# A Nanobody on the Leucine- and Isoleucine-Rich Face of a MerR-Type Domain

## The target surface and the starting interface

The surface covered by the binder is largely greasy. It combines a loop near the start of the target (Gln4 to Asn9), helix residues Ile23, Leu24, Trp34, Leu61 and Leu62, the loop residue Arg25, and a closing stretch of Gly63, Ile64 and Gln65. The target is a HTH merR-type domain-containing protein from Candidatus Levybacteria; domains of this family typically bind DNA.

Target sequence: MTNQTLSINNLPDLLTVREVAQILRVSPLTIKRWGKRGKLPAIRINSRGDRRYKKEAVLWLLGIQQRG

The binder is a nanobody, numbered sequentially along its chain.

Starting binder sequence: QVQLVESGGGLVQAGGSLRLSCAVSGRTSSDSNFGWFRQAPGKEREFVATIHERLGLTLYADSVKGRFTISRDTAKNMVFLQMNSLKIEDTALYYCAVLDNAGIGLSNDPKKYDYWGQGTQVTVSS

Predicted complex (target, then binder):
């Protein structure tokens, strides 16, 4: 787990706050702040406001863009 | 400053396996990307795989995902590319490269990489 490399190619289409925080090695609070600032937009999936993050948004944050 | 020396290339039959090594000397930040790129005759250099030193995140070109594995041995200052299920189209000169100070970034763009090795030839025969 802590010793494993994680392939960006194999990420699920939607990720939880916890999963993104583990990938980027930041706190879940940082992930939520990035969502509020528009840096990493969240999808709300129920009336309770549970957050999900699109893989594409995580790739953009990492600088993985499909430009030229 | 930073020097990269690839090894492990050679001739291999289609369907076979090969492991490339890259010895890294000099200092890089913990926010470096270590990448493998390749160039076939008459083609432009293309991305193969990259790994983020601190985050341990990897990214592969679609043409190699599921077949190739990049790994990092920080203690020995080595980068590896395990190549399985090799195809004739994998024939190329393979380069190791470093992008220092990438922040959280993970780049597949060869133009962003600062330091390059001289390459090691991989030839896949039928």
């Amino acid at each position: 787990m802590t010793n494993q490399t994680l392939s960006i190619n194999n990420l699920p289409d939607l990720l939880t706050v916890r999963e993104v925080a583990q990938i980027l090695r930041v706190s879940p609070l940082t992930i939520k702040r990035w969502g509020k600032r528009g840096k990493l937009p969240a999808i709300r999936i129920n009336s309770r406001g549970d957050r999900r993050y699109k893989k594409e948004a995580v790739l953009w944050l990492l600088g993985i863009q499909q430009r030229g | 400053q930073v020097q990269l020396v690839e090894s492990g290339g050679g001739l291999v039959q289609a369907g076979g396996s090969l492991r490339l090594s890259c010895a890294v000397s000099g200092r890089t930040s913990s926010d470096s990307n270590f990448g493998w790129f390749r160039q076939a005759p008459g083609k432009e250099r293309e991305f193969v795989a990259t790994i983020h030193e601190r985050l341990g995140l990897t990214l592969y070109a679609d043409s190699v995902k599921g077949r190739f594995t990049i790994s990092r041995d920080t203690a020995k200052n080595m980068v590896f590319l395990q190549m399985n299920s090799l195809k004739i189209e994998d024939t190329a000169l393979y380069y190791c490269a470093v992008l220092d100070n990438a922040g959280i970034g993970l780049s597949n763009d060869p133009k962003k990489y600062d330091y390059w090795g001289q390459g090691t030839q991989v030839t896949v025969s039928s």

Every structure and every binding effect described here is computed by a structure prediction model, not measured in a laboratory.

In the starting model, the second binding loop, CDR2, does most of the work. Its Leu55, Leu57 and Leu59 supply nonpolar contacts, while the backbone of the same loop forms hydrogen bonds with the target. The third loop, CDR3, adds Ile104 against target Leu61 and Leu106 beside target Leu62 and Ile64. The starting design is the first running best, and each round makes one replacement in the running best of that moment.

## Along CDR2

The first round tests Leu55Tyr. Binder Leu55 lies against target Leu24 and Arg25, and its backbone hydrogen-bonds to Arg25. The replacement is predicted to weaken binding strongly, so Leu55 stays. The model finds no placement reliable enough to show what Tyr55 touches; the larger, partly polar side chain may simply suit this spot poorly.

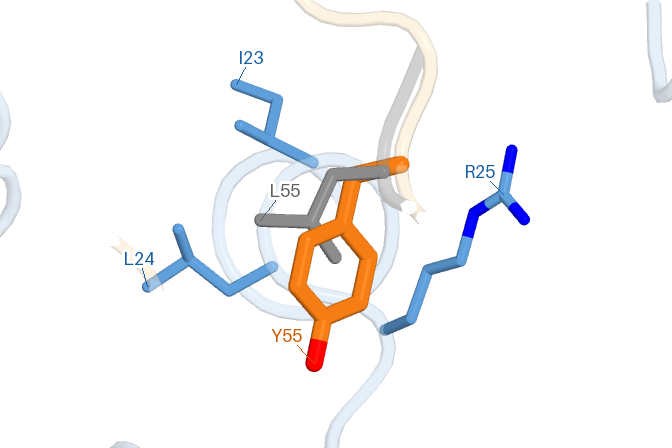
Close-up of Leu55Tyr laid onto the earlier design's pose, with the old side chain gray, the new one orange and the target's Ile23, Leu24 and Arg25 blue. Throughout, dashed lines are the polar contacts of just the one model drawn; the discussion ignores those that don't recur across predictions.

Next comes Arg54Leu, one position earlier. Arg54 contributes a hydrogen bond from its backbone to target Arg25, with no side-chain contact seen. With leucine, the design is predicted to bind far worse than the running best, and Arg54 is kept. No dependable arrangement emerges, and the known contacts do not explain why losing this side chain matters so much.

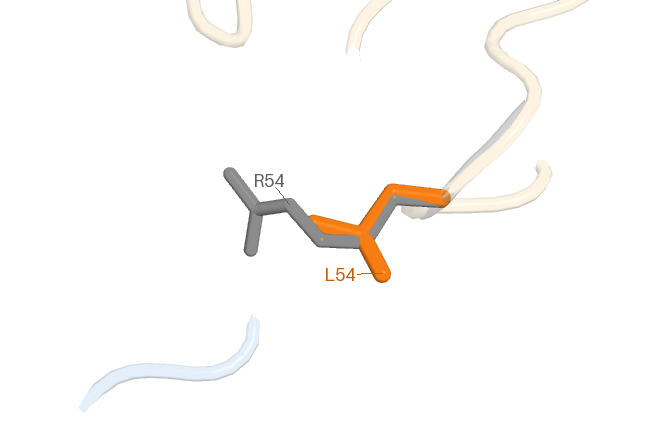
Close-up of Arg54Leu laid onto the earlier design's pose, with no target residue close enough to be drawn.

Leu55Asp returns to the neighboring position, where leucine touches target Leu24 and Arg25 and the backbone bonds to Arg25. Aspartate offers a negative charge near a positively charged target residue, but gives up a nonpolar side chain. It is predicted to bind far worse, and the running best is unchanged. The new contacts cannot be read with confidence; the loss of nonpolar contact probably outweighs any attraction between charges.

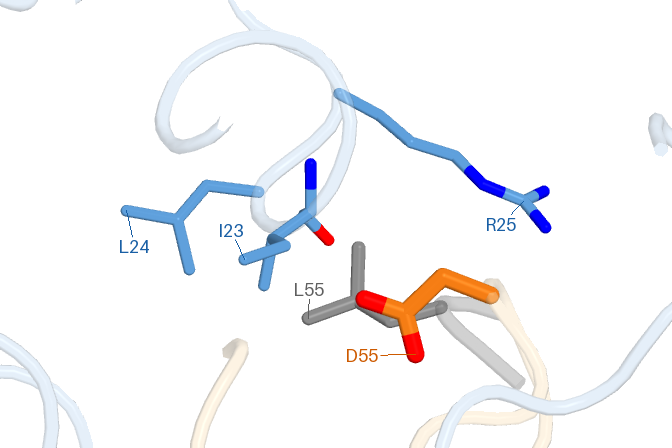
Close-up of Leu55Asp laid onto the earlier design's pose, near target residues Ile23, Leu24 and Arg25.

Leu59Ala trims a side chain farther along CDR2, where Leu59 rests against target Ile8 and Ile64. This replacement is predicted to weaken binding by a large margin, so Leu59 remains. The model gives no trustworthy position for Ala59. Alanine is likely too small to fill the space between binder and target here.

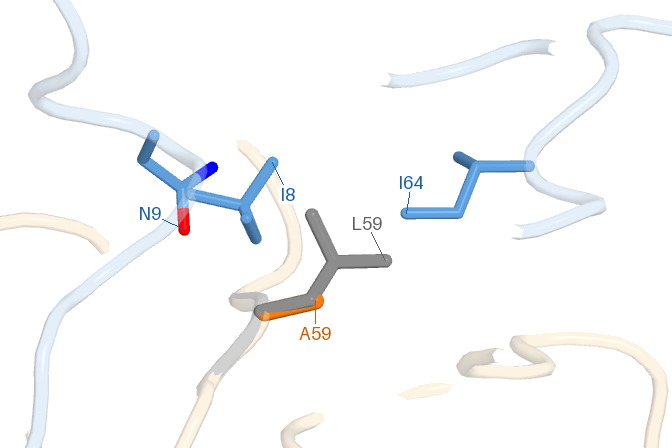
Close-up of Leu59Ala laid onto the earlier design's pose, near target residues Ile8, Asn9 and Ile64.

The following round is Leu57Val. Leu57 sits in the middle of CDR2 and touches four target residues: Leu6, Ile8, Ile23 and Leu62. Valine keeps the nonpolar character but is shorter. The variant is predicted to bind worse, and Leu57 is retained. Its contacts are too uncertain to list, though the reduced reach of valine is a plausible cause.

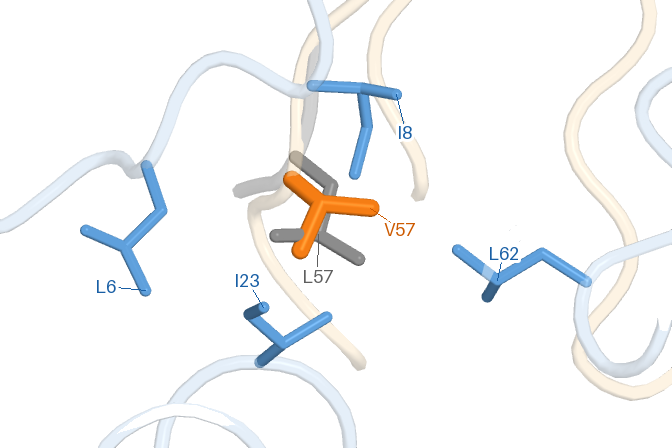
Close-up of Leu57Val with target residues Leu6, Ile8, Ile23 and Leu62.

At the same position, Leu57Pro replaces the leucine that meets Leu6, Ile8, Ile23 and Leu62 with a rigid ring. Binding is predicted to be far weaker, and the replacement is dropped. No firm placement results. Proline is both smaller than leucine and restrictive for the backbone, and either property may disturb this loop.

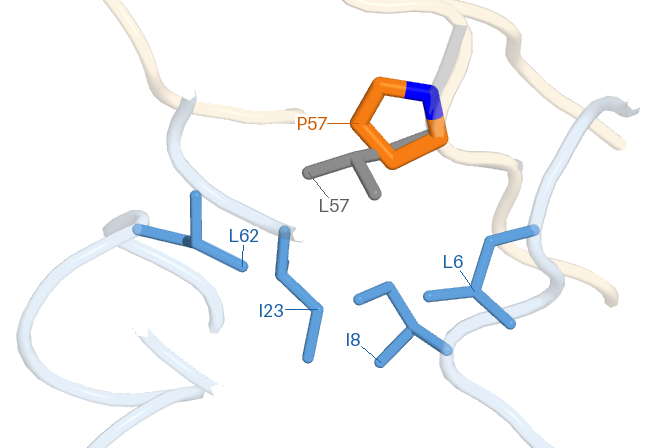
Close-up of Leu57Pro laid onto the earlier design's pose, near target residues Leu6, Ile8, Ile23 and Leu62.

Leu55Trp puts a large aromatic side chain where Leu55 contacts target Leu24 and Arg25 and bonds to Arg25 through its backbone. The design is predicted to bind far worse than the running best, which stands. The interface cannot be modelled with confidence; tryptophan's bulk is the likeliest difficulty.

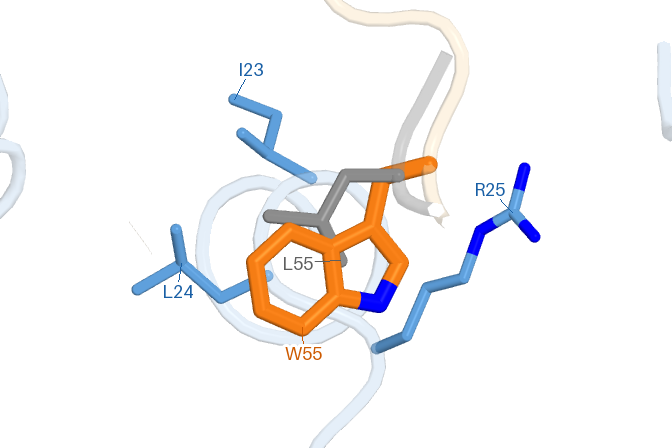
Close-up of Leu55Trp laid onto the earlier design's pose, near target residues Ile23, Leu24 and Arg25.

With Leu57Met, the side chain facing target Leu6, Ile8, Ile23 and Leu62 becomes unbranched and more flexible while staying nonpolar. This too is predicted to weaken binding strongly, and leucine is kept. The model does not commit to a set of contacts for Met57. The change of shape may matter, since overall greasiness is largely preserved.

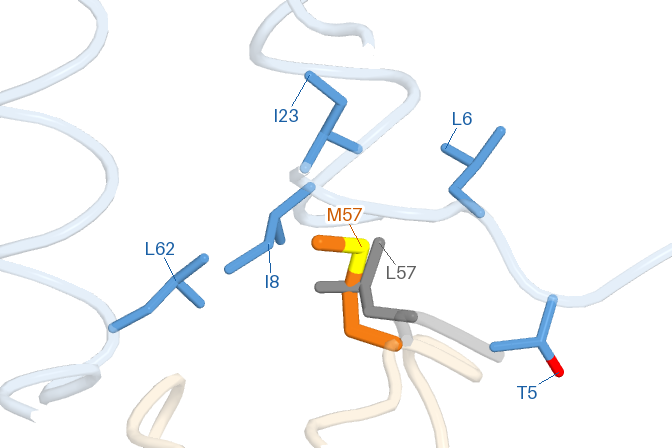
Close-up of Leu57Met with target residues Thr5, Leu6, Ile8, Ile23 and Leu62.

## The far end of CDR3

Attention moves to CDR3 with Asp109Glu. Asp109 has no steady contact with the target, and glutamate keeps its negative charge on a longer side chain. The replacement is predicted to strengthen binding, and Glu109 is carried forward in the new running best. Glu109 now rests against target Gln65, a contact that the extra length probably makes possible.

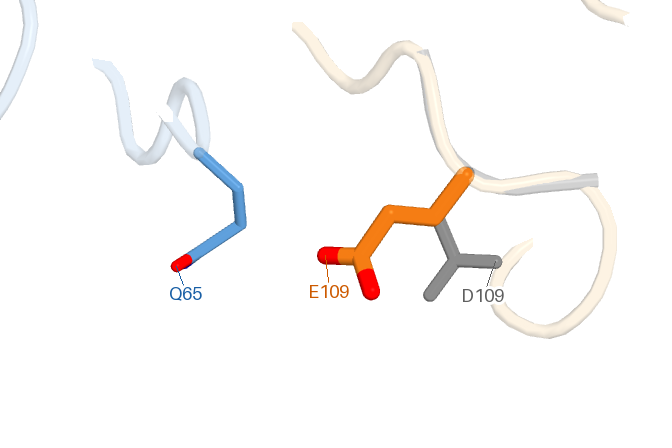
Close-up of Asp109Glu with target residue Gln65.

## CDR2 beside the target's first loop

Thr58Val is made in the design carrying Glu109. Thr58 touches target Thr5, its side chain hydrogen-bonds to the backbone of Leu6, and its own backbone pairs with the backbones of Leu6 and Ile8. Valine is similar in size but cannot make the side-chain hydrogen bond. Even so, the variant is predicted to bind better and becomes the running best. Val58 keeps the backbone pairing and touches both Thr5 and Ser7, while Leu106 loses its contact with Ile64. The added nonpolar contact may compensate for the lost bond.

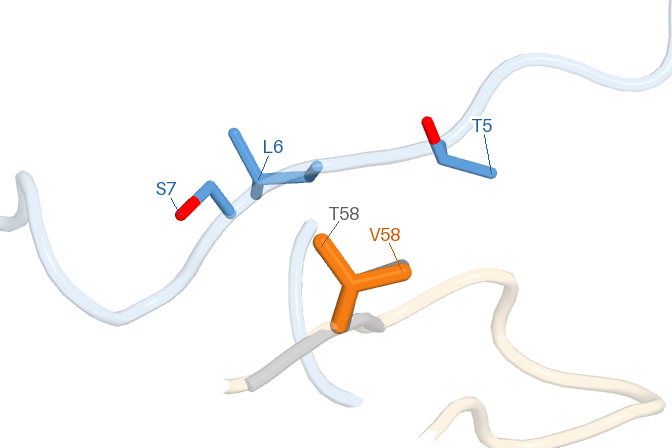
Close-up of Thr58Val with target residues Thr5, Leu6 and Ser7.

The running best now holds Val58 and Glu109, and Leu57Phe is tried in it. Leu57 still meets target Leu6, Ile8, Ile23 and Leu62. Phenylalanine is predicted to bind far worse, so leucine stays. No reliable pose reveals its contacts; the aromatic ring is perhaps too bulky for a site that also tolerates smaller side chains poorly.

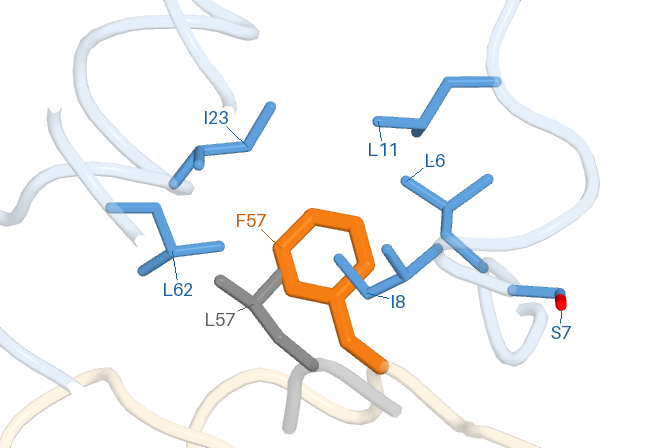
Close-up of Leu57Phe with target residues Leu6, Ser7, Ile8, Leu11, Ile23 and Leu62.

Leu55Tyr is then repeated in this improved background, where Leu55 lies against target Leu24 and Arg25. The result again is a large predicted loss of binding, and the running best does not change. Tyr55 still has no dependable placement, consistent with a poor fit for its larger, more polar side chain in either background.

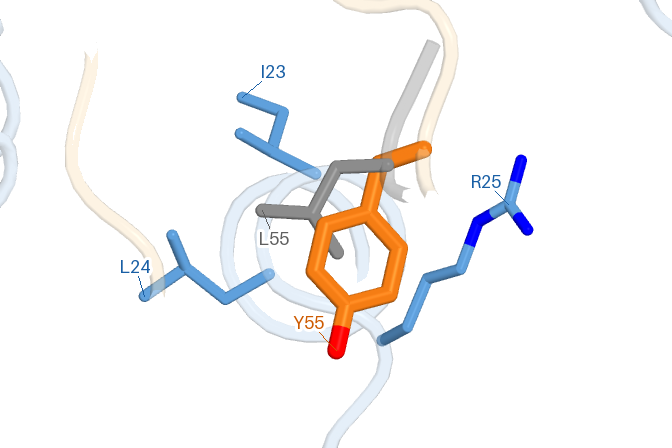
Close-up of Leu55Tyr laid onto the earlier design's pose, near target residues Ile23, Leu24 and Arg25.

Leu59Phe enlarges the side chain that contacts target Ile8 and Ile64. It is predicted to strengthen binding by a large margin, and Phe59 joins Val58 and Glu109 in the running best. Phe59 touches Ile8, Asn9 and Ile64. Elsewhere, binder Ile104 gains contact with target Trp34, and Asn108 with Ile64 and Gln65. The broad aromatic ring likely covers more of this nonpolar patch than leucine does.

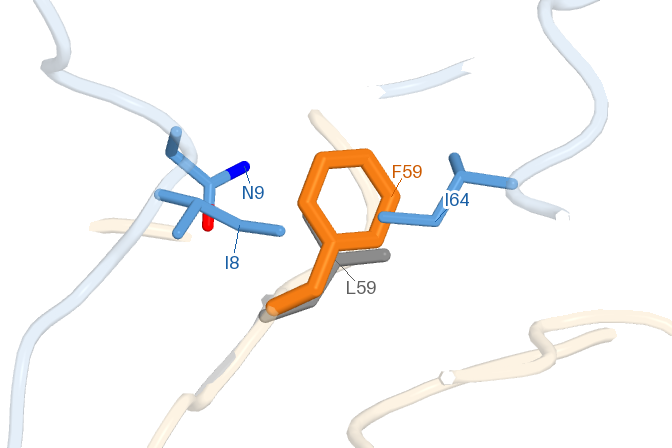
Close-up of Leu59Phe with target residues Ile8, Asn9 and Ile64.

Leu55Arg follows in that design, where Leu55 touches target Arg25 and its backbone bonds to the same residue. The replacement is predicted to bind far worse and is not kept. Arg55 retains both of those interactions, and its side chain adds a hydrogen bond to the backbone of Leu24. Leu106 regains Ile64, but Leu57 loses Ile8 and Asn108 loses Ile64. Placing a positive charge beside Arg25 is probably unfavorable.

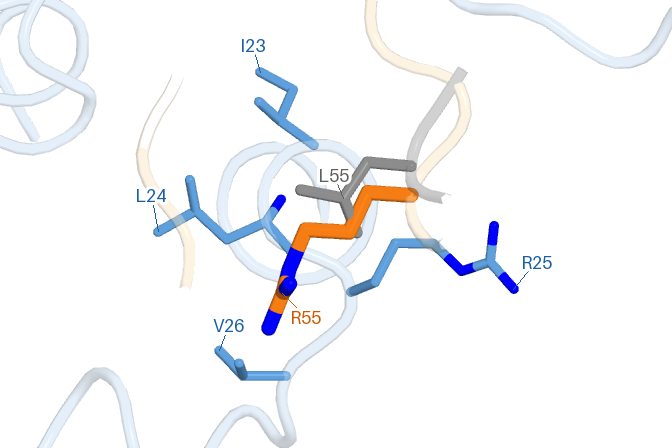
Close-up of Leu55Arg with target residues Ile23, Leu24, Arg25 and Val26.

## CDR3 beside the target's closing stretch

Asn108Val changes a polar CDR3 residue. Asn108 lies against target Ile64 and Gln65, and its side chain hydrogen-bonds to the backbone of Gln65. Valine is predicted to weaken binding, so Asn108 remains. Val108 touches only Ile64; Ile104 also loses Trp34, and Glu109 loses Gln65. The missing side-chain hydrogen bond, which valine cannot replace, is a likely contributor.

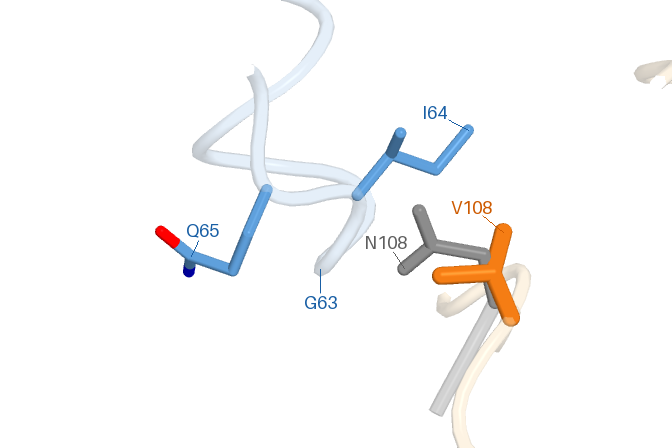
Close-up of Asn108Val with target residues Gly63, Ile64 and Gln65.

Leu106Phe concerns the CDR3 residue whose backbone pairs with that of target Leu62. The bulkier aromatic replacement is predicted to bind far worse, leaving the running best intact. Its contacts cannot be assigned reliably. A ring may be too large here, although the known contacts, all through the backbone, do not settle the matter.

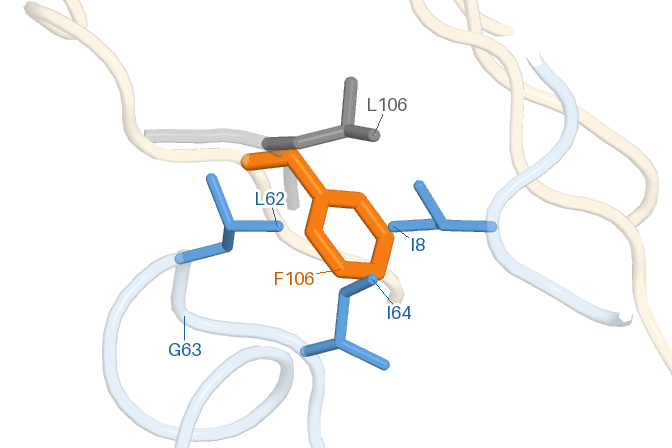
Close-up of Leu106Phe laid onto the earlier design's pose, near target residues Ile8, Leu62, Gly63 and Ile64.

## The best design and what the target wants

The overall best design is the starting nanobody with Thr58Val + Leu59Phe + Asp109Glu. It is predicted to bind far better than the start, through an interface the model places with confidence.

Best binder sequence: QVQLVESGGGLVQAGGSLRLSCAVSGRTSSDSNFGWFRQAPGKEREFVATIHERLGLVFYADSVKGRFTISRDTAKNMVFLQMNSLKIEDTALYYCAVLDNAGIGLSNEPKKYDYWGQGTQVTVSS

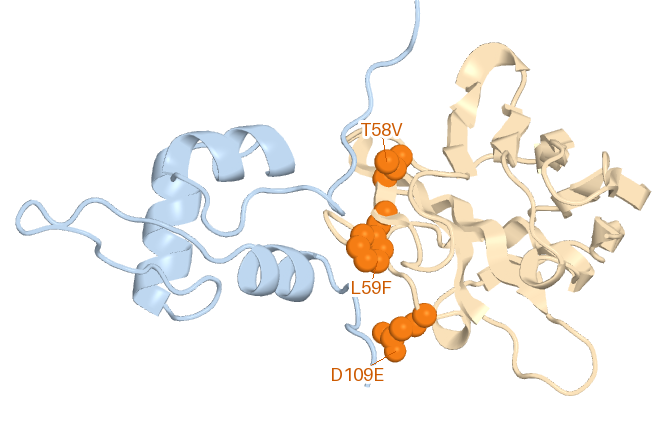
The whole final complex, with the target pale blue, the binder pale orange and the side chains that differ from the start shown as orange spheres.

The predictions favor a binder whose CDR2 carries a nonpolar core. Position 57 wants leucine, against target Leu6, Ile8, Ile23 and Leu62: valine, methionine, proline and phenylalanine all fare worse. Position 55 also favors leucine, beside Arg25, and neither aromatic side chains nor a charge of either sign is a good substitute. Position 59 is different. It rewards size, with phenylalanine predicted better than leucine, and leucine better than alanine, over target Ile8 and Ile64.

At position 58, compact, nonpolar valine is favored over threonine, provided the backbone pairing with Leu6 and Ile8 is kept. Arg54 is best left alone, though the reason is unclear.

In CDR3, the predictions favor a polar asparagine at position 108, able to hydrogen-bond to the backbone of Gln65, and the longer acid, glutamate, at position 109. Leucine at position 106 is preferred to phenylalanine. Bulk is therefore worth adding at position 59, but best avoided at 55, 57 and 106. All of this remains a computed preference until binding is tested.